A proline sits in a loop of the target, a response regulator from Saccharicrinis aurantiacus, just beyond an arginine and a lysine. Together with a neighbouring helix, it forms the site addressed by a two-helix minibinder of 65 residues. The structures and binding effects described here are a model's estimates, and none has been measured.

The target sequence is MNNSIGILYVDDEPINLQLFKINLGNKYNIFTANSGSNALEVLAQFKKQINVIVSDFRMPKMNGIELINTAKLKYPSINCYMLTGFDTNKEIDEAIDKGTLNKCFRKPFNMVEIDYEMKAIGGSV

The starting binder is SKELRRALRRAQREIWQEFLKEVKEILKKKNKTEEDKEEVVKKNKKLDDKISKADKEYEEIEKNQ

Here is the predicted structure of the unmutated complex.
Amino acid sequence: MNNSIGILYVDDEPINLQLFKINLGNKYNIFTANSGSNALEVLAQFKKQINVIVSDFRMPKMNGIELINTAKLKYPSINCYMLTGFDTNKEIDEAIDKGTLNKCFRKPFNMVEIDYEMKAIGGSV
Amino acid sequence: SKELRRALRRAQREIWQEFLKEVKEILKKKNKTEEDKEEVVKKNKKLDDKISKADKEYEEIEKNQ
């Protein structure tokens, strides 16, 4: 637990926050936020513990791409992922091409794929 | 093909909505048991396996075109 990767999951739907915690909380140190602005507050408070942002795309006021762009400006080495189940979209594709996003995961999320990405972030371990 | 991709995404959306219906009562509980949490994880894995199989089948169809 103490050597676990810290993941900030951002989604404006409470049910999705609970799903993420239930599925991944035994393996990873999970932080949650219910908006882009709340995510930036959580990130500022726990920056030494949070290694990864995983964000839903469609959120009111600040979408997931806007959040990730803002976070990358302040924390350039943070690893960023999108979690969306329904739509590909040009903004997401462009962010992957630029390297702003490492990857887009789908809903329901694939634990093997997520575990693979988190191990790559934790270094060679 | 564009129409096959759209149909696949529509199916994925329907699968996700059905999953939410199946787990909604568990997710609303204030005091979830470990069995409740294990059921959610199991249902997520079952749907993930189903979508992964469909994605592989889609990739084979595109490869043959």

The proline is the target's Pro108, and the helix presents Ile15, Gln18, Leu19, Ile22 and Asn23. Every change is made in the binder, and each mutant is compared with the incumbent, the best design so far.

Changing arginine 9 to tyrosine leaves predicted affinity about level. Arginine only grazes the target's Phe86, whereas the ring lies against both Phe86 and Arg106. The binder's Trp16 meanwhile loses Phe86 and Lys107, perhaps cancelling the benefit, and the starting design stays.

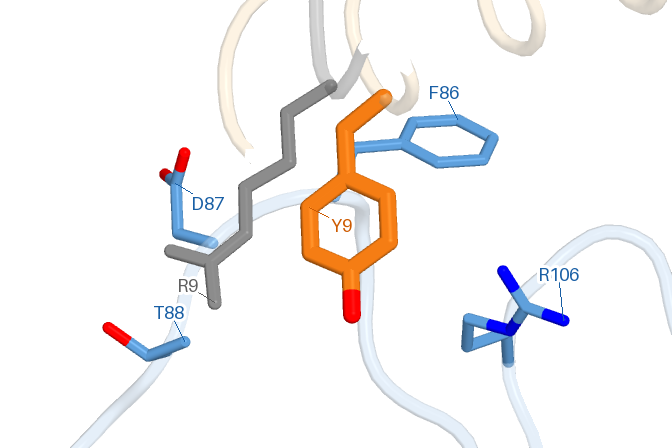
Arginine 9 to tyrosine near target Phe86 and Arg106, with the old side chain gray, the new one orange and target residues blue. Throughout, dashed lines are the polar contacts of just the one model drawn; the text counts only contacts that most of the models share.

Combining arginine 9 to isoleucine, leucine 27 to glutamine and lysine 32 to arginine gives a large predicted loss. Leu27 ordinarily covers the target's Ile15 and Leu19, while Lys32 hydrogen-bonds to its Gln18. Polar glutamine may suit that greasy patch poorly, but the model cannot place this mutant reliably.

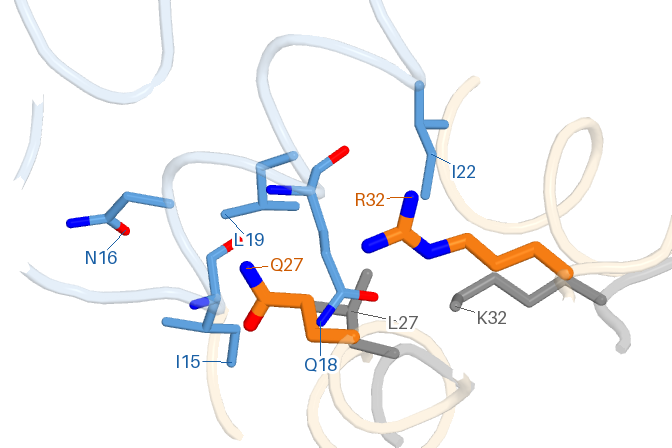
Leucine 27 to glutamine and lysine 32 to arginine, overlaid on the earlier pose near target Gln18, Leu19 and Ile22.

Glutamine 17 to glutamate, leucine 20 to methionine, leucine 27 to tyrosine and aspartate 48 to serine are together expected to hurt. The first two positions have little or no target contact, but serine forfeits Asp48's salt bridge to the target's Arg106, and tyrosine adds bulk beside its helix. With the pose uncertain, blame cannot be assigned.

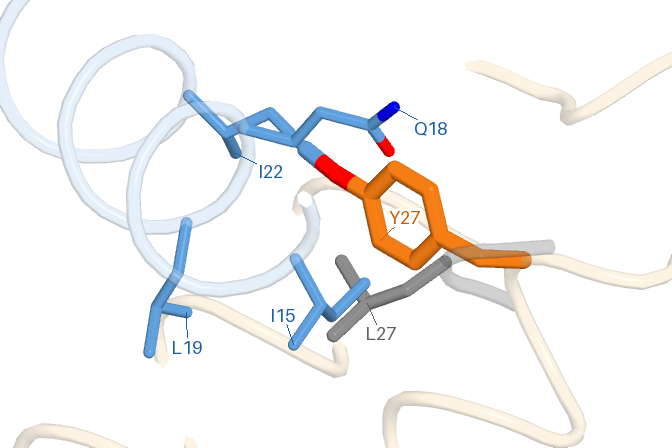
Leucine 27 to tyrosine near target Ile15, Gln18 and Leu19.

With leucine 27 to proline alone, predicted affinity falls sharply and no dependable pose remains. Besides its packing, Leu27 makes a backbone hydrogen bond to the target's Gln18. Proline lacks an amide hydrogen and distorts helices, so it could disturb both.

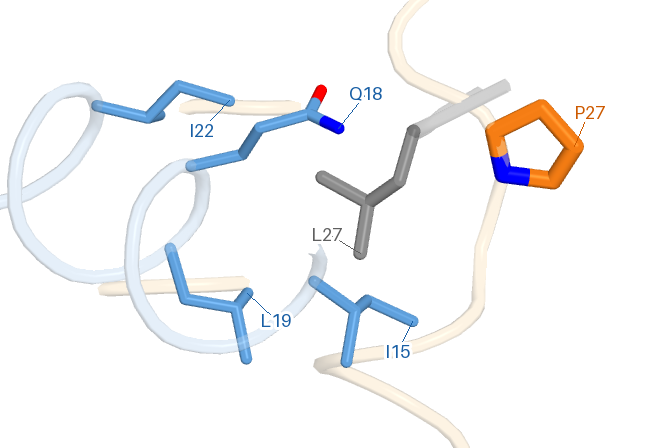
Leucine 27 to proline, overlaid on the earlier pose near target Ile15, Gln18 and Leu19.

A mutant carrying tryptophan 16 to tyrosine, lysine 37 to tryptophan and isoleucine 51 to glutamine is far less likely to bind, by the model. Trp16 and Ile51 both rest on the target's Pro108, and Lys37 on its Ile22. A smaller ring and a polar amide may cover the proline poorly, though the new arrangement is unresolved.

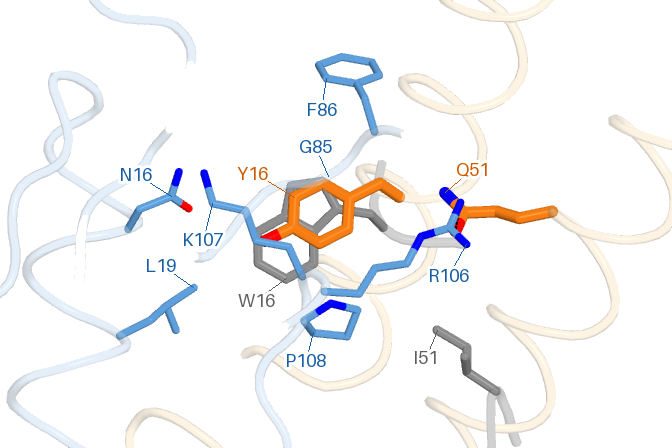
Tryptophan 16 to tyrosine and isoleucine 51 to glutamine around target Phe86 and Pro108.

Predicted affinity decreases with tryptophan 16 to serine, leucine 47 to tryptophan, aspartate 48 to methionine and serine 52 to tyrosine. The original residues pack around the target's Pro108 or make polar bonds to its Arg106. Both kinds of contact are altered at once, and no trustworthy pose shows which matters.

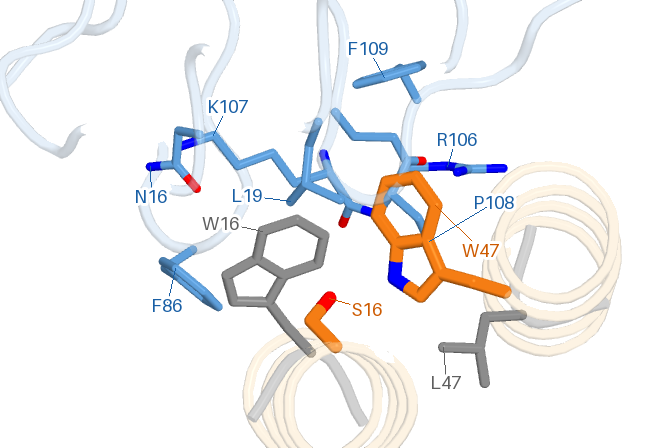
Tryptophan 16 to serine and leucine 47 to tryptophan, overlaid on the earlier pose near target Phe86 and Pro108.

Lysine 32 to methionine, valine 40 to tyrosine, aspartate 48 to serine and serine 52 to threonine also bring a predicted loss. The charged partners of the target's Gln18 and Arg106 disappear, and a large ring replaces the compact valine against its Ile22. Any of these might explain the uncertain docking.

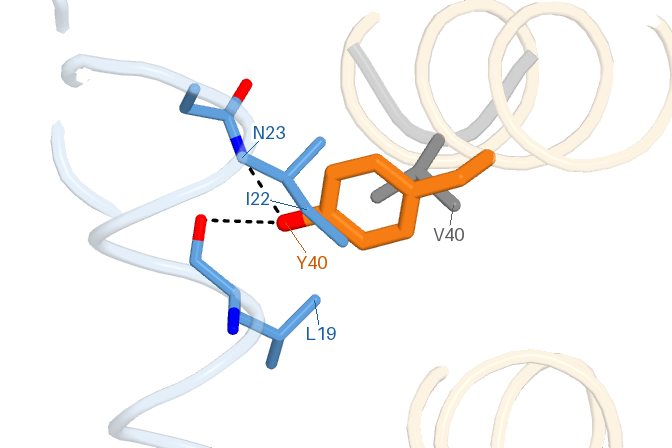
Valine 40 to tyrosine near target Leu19, Ile22 and Asn23.

Lysine 37 to leucine is expected to help, and becomes the incumbent. Both side chains touch the target's Ile22, but leucine offers a branched hydrocarbon without a charge, presumably a better match. Packing on the target's Ile15 and Leu19 also shifts, from the binder's Trp16 and Leu27 to its Leu20, Val23 and Lys24.

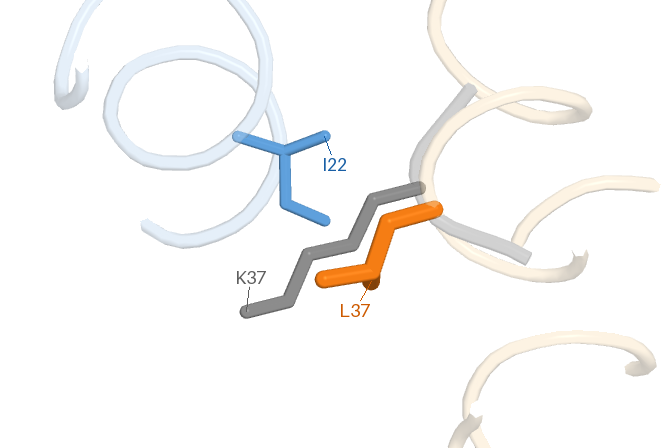
Lysine 37 to leucine beside target Ile22.

Valine 40 to tryptophan, asparagine 44 to threonine, leucine 47 to phenylalanine and aspartate 48 to glutamine produce a steep predicted loss. These positions line the second helix, facing the target's Ile22, Asn23, Pro108 and Arg106 respectively. Crowding or lost polar bonds could be responsible, but the model settles on no pose.

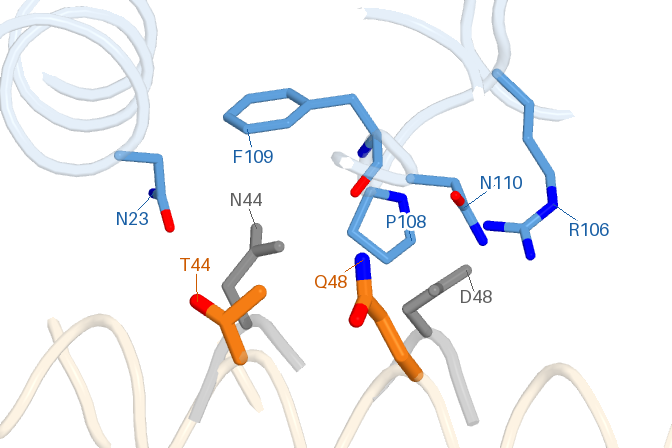
Aspartate 48 to glutamine and asparagine 44 to threonine, overlaid on the earlier pose near target Asn23, Arg106 and Phe109.

Asparagine 44 to glutamine by itself lowers predicted affinity. Asparagine touches the target's Asn23 and hydrogen-bonds to the backbone of its Phe109, whereas the longer glutamine keeps only the Asn23 contact. The binder's Arg13 also loses a salt bridge to the target's Asp87.

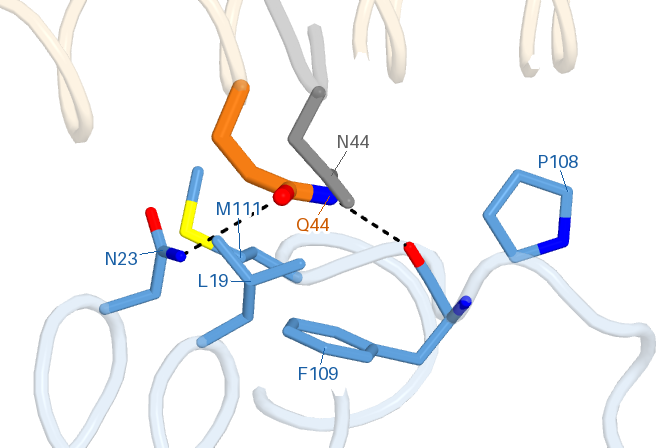
Asparagine 44 to glutamine between target Asn23 and Phe109.

Leucine 47 to tyrosine yields a predicted gain and is carried forward alongside Leu37. Tyrosine actually touches the target's Pro108 less than leucine does, so local packing does not explain the result. The benefit may be indirect, since the binder's Phe19 now reaches Pro108 and its Leu27 regains the target's Leu19.

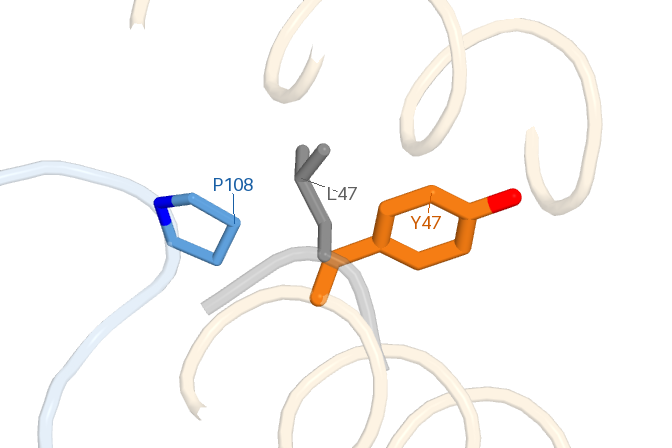
Leucine 47 to tyrosine beside target Pro108.

On this incumbent, asparagine 44 to glutamine is expected to hurt badly. Glutamine hydrogen-bonds to the target's Asn23 and leans on its Phe109, but gives up the backbone bond. The binder's Phe19 also leaves Pro108, suggesting a disturbance beyond the changed residue.

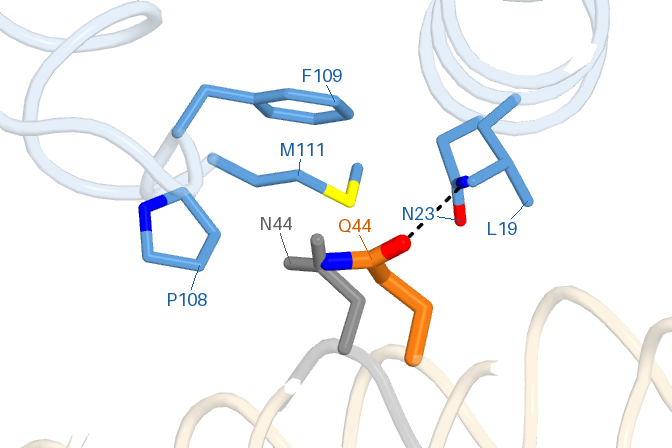
Asparagine 44 to glutamine near target Asn23, Pro108 and Phe109.

Predicted affinity increases with glutamine 12 to glutamate, glutamate 35 to alanine, aspartate 48 to asparagine and isoleucine 51 to methionine, and all four are retained. The salt bridge to the target's Arg106 passes from position 48 to Glu12, while Asn48 hydrogen-bonds to the backbone of Pro108. Met51 keeps the packing on the target's Phe86 and Pro108, and position 35 makes no lasting contact. The exchange of polar partners is a plausible cause, though no change is isolated.

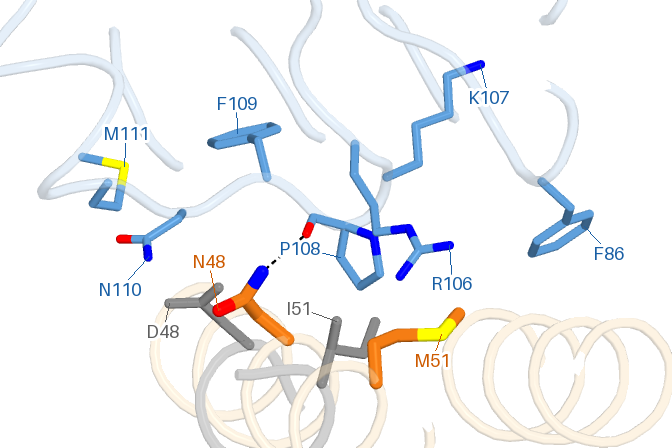
Isoleucine 51 to methionine and aspartate 48 to asparagine near target Phe86, Arg106 and Pro108.

Introduced into this background, asparagine 44 to glutamine makes binding much less likely, by the model. Here glutamine preserves the bond to the target's Phe109 backbone and adds one to Asn23. Losing that backbone bond therefore cannot be the general explanation, and the contacts leave this result unexplained.

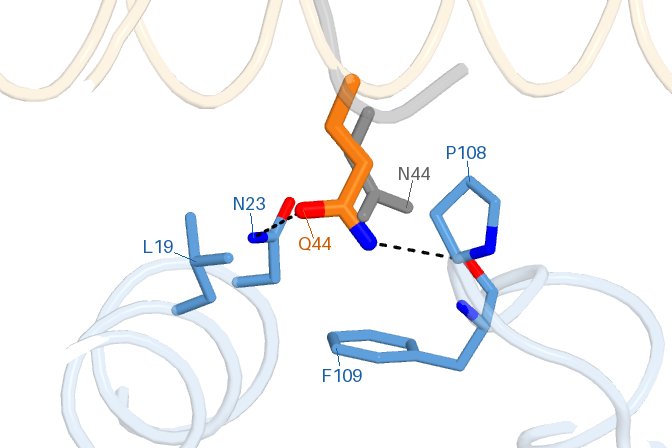
Asparagine 44 to glutamine beside target Leu19, Asn23 and Phe109.

Isoleucine 15 to leucine, asparagine 44 to glutamine and aspartate 55 to arginine together give a predicted gain, and form the new incumbent. Leu15 makes no steady target contact, and Gln44 bonds to the target's Asn23 while packing on Phe109. Arg55 trades a salt bridge with the target's Arg106 for packing against it, despite their like charges, and hydrogen-bonds to the Lys107 backbone. The binder's Trp16 moves from the loop to the target's Ile15 and Leu19. Since Gln44 alone is consistently unfavourable, its companions probably compensate or change its setting.

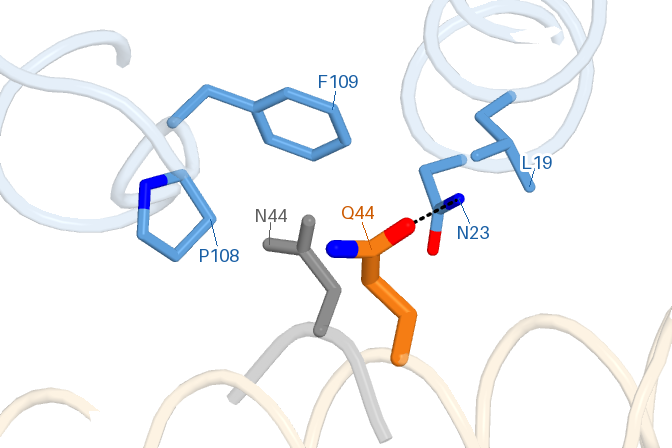
Asparagine 44 to glutamine amid target Asn23, Pro108 and Phe109.

A heavy predicted loss follows glutamate 12 to proline, tryptophan 16 to glutamine and leucine 20 to glutamate. None of the new residues holds a contact, so the salt bridge to the target's Arg106 vanishes along with their packing on its Ile15 and Leu19. Polar side chains are probably poor partners for that patch, and proline may bend the helix.

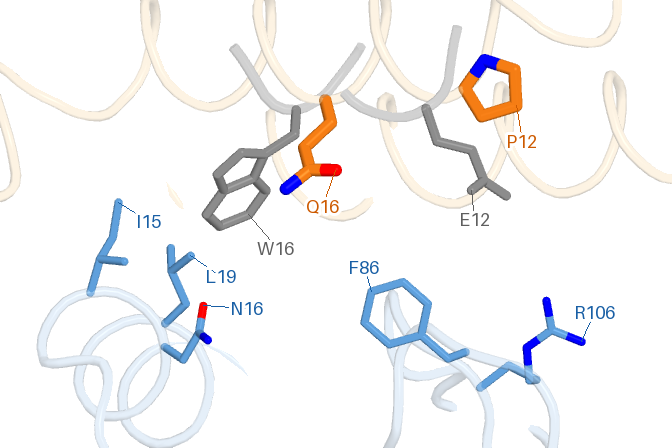
Tryptophan 16 to glutamine and glutamate 12 to proline near target Ile15, Leu19 and Arg106.

Leucine 27 to isoleucine, valine 41 to alanine, tyrosine 47 to histidine and arginine 55 to glutamate are expected to hurt severely. The outgoing residues touch the target's Leu19, Asn23, Pro108 and Arg106 respectively. Glutamate might seem a natural partner for Arg106, but the combination has no credible pose and its effects cannot be separated.

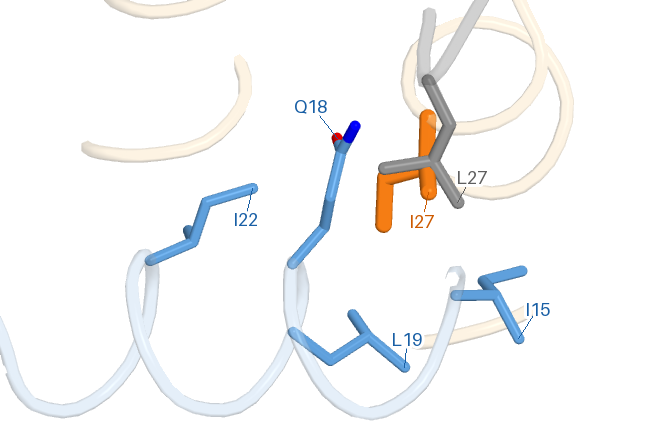
Leucine 27 to isoleucine near target Gln18 and Leu19.

The best design overall thus carries Glu12, Leu15, Ala35, Leu37, Gln44, Tyr47, Asn48, Met51 and Arg55. Its interface is confidently modelled, and its predicted binding is far better than that of the start.

Its sequence is SKELRRALRRAERELWQEFLKEVKEILKKKNKTEADLEEVVKKQKKYNDKMSKARKEYEEIEKNQ

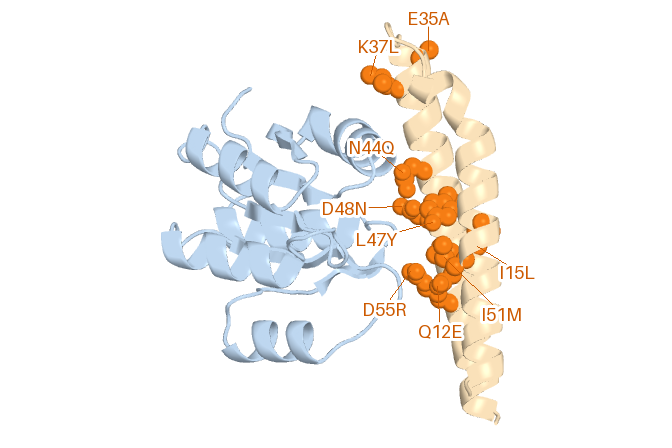
The final complex, with the target pale blue, the binder pale orange and side chains that differ from the start as orange spheres.

The predictions favor hydrophobic cover for the target's helix: binder Trp16, Phe19, Leu20 and Leu27 over Ile15 and Leu19, and compact Leu37 and Val40 against Ile22. Around the target's Pro108 they favor Tyr47 and Met51, with the amide of Asn48 bonding to the loop backbone. The target's Arg106 has an acidic partner in Glu12, while Arg55 reaches the Lys107 backbone, although both arrive only in combinations. Position 44 suits an amide facing the target's Asn23 and Phe109, with glutamine favored only alongside Leu15 and Arg55. Proline at 27 and glutamine at 44 without those companions are the clearest things to avoid. Less certainly, because they occur only with other changes, the model disfavors smaller or polar replacements for Trp16, any replacement tried for Leu27, and large rings at position 40.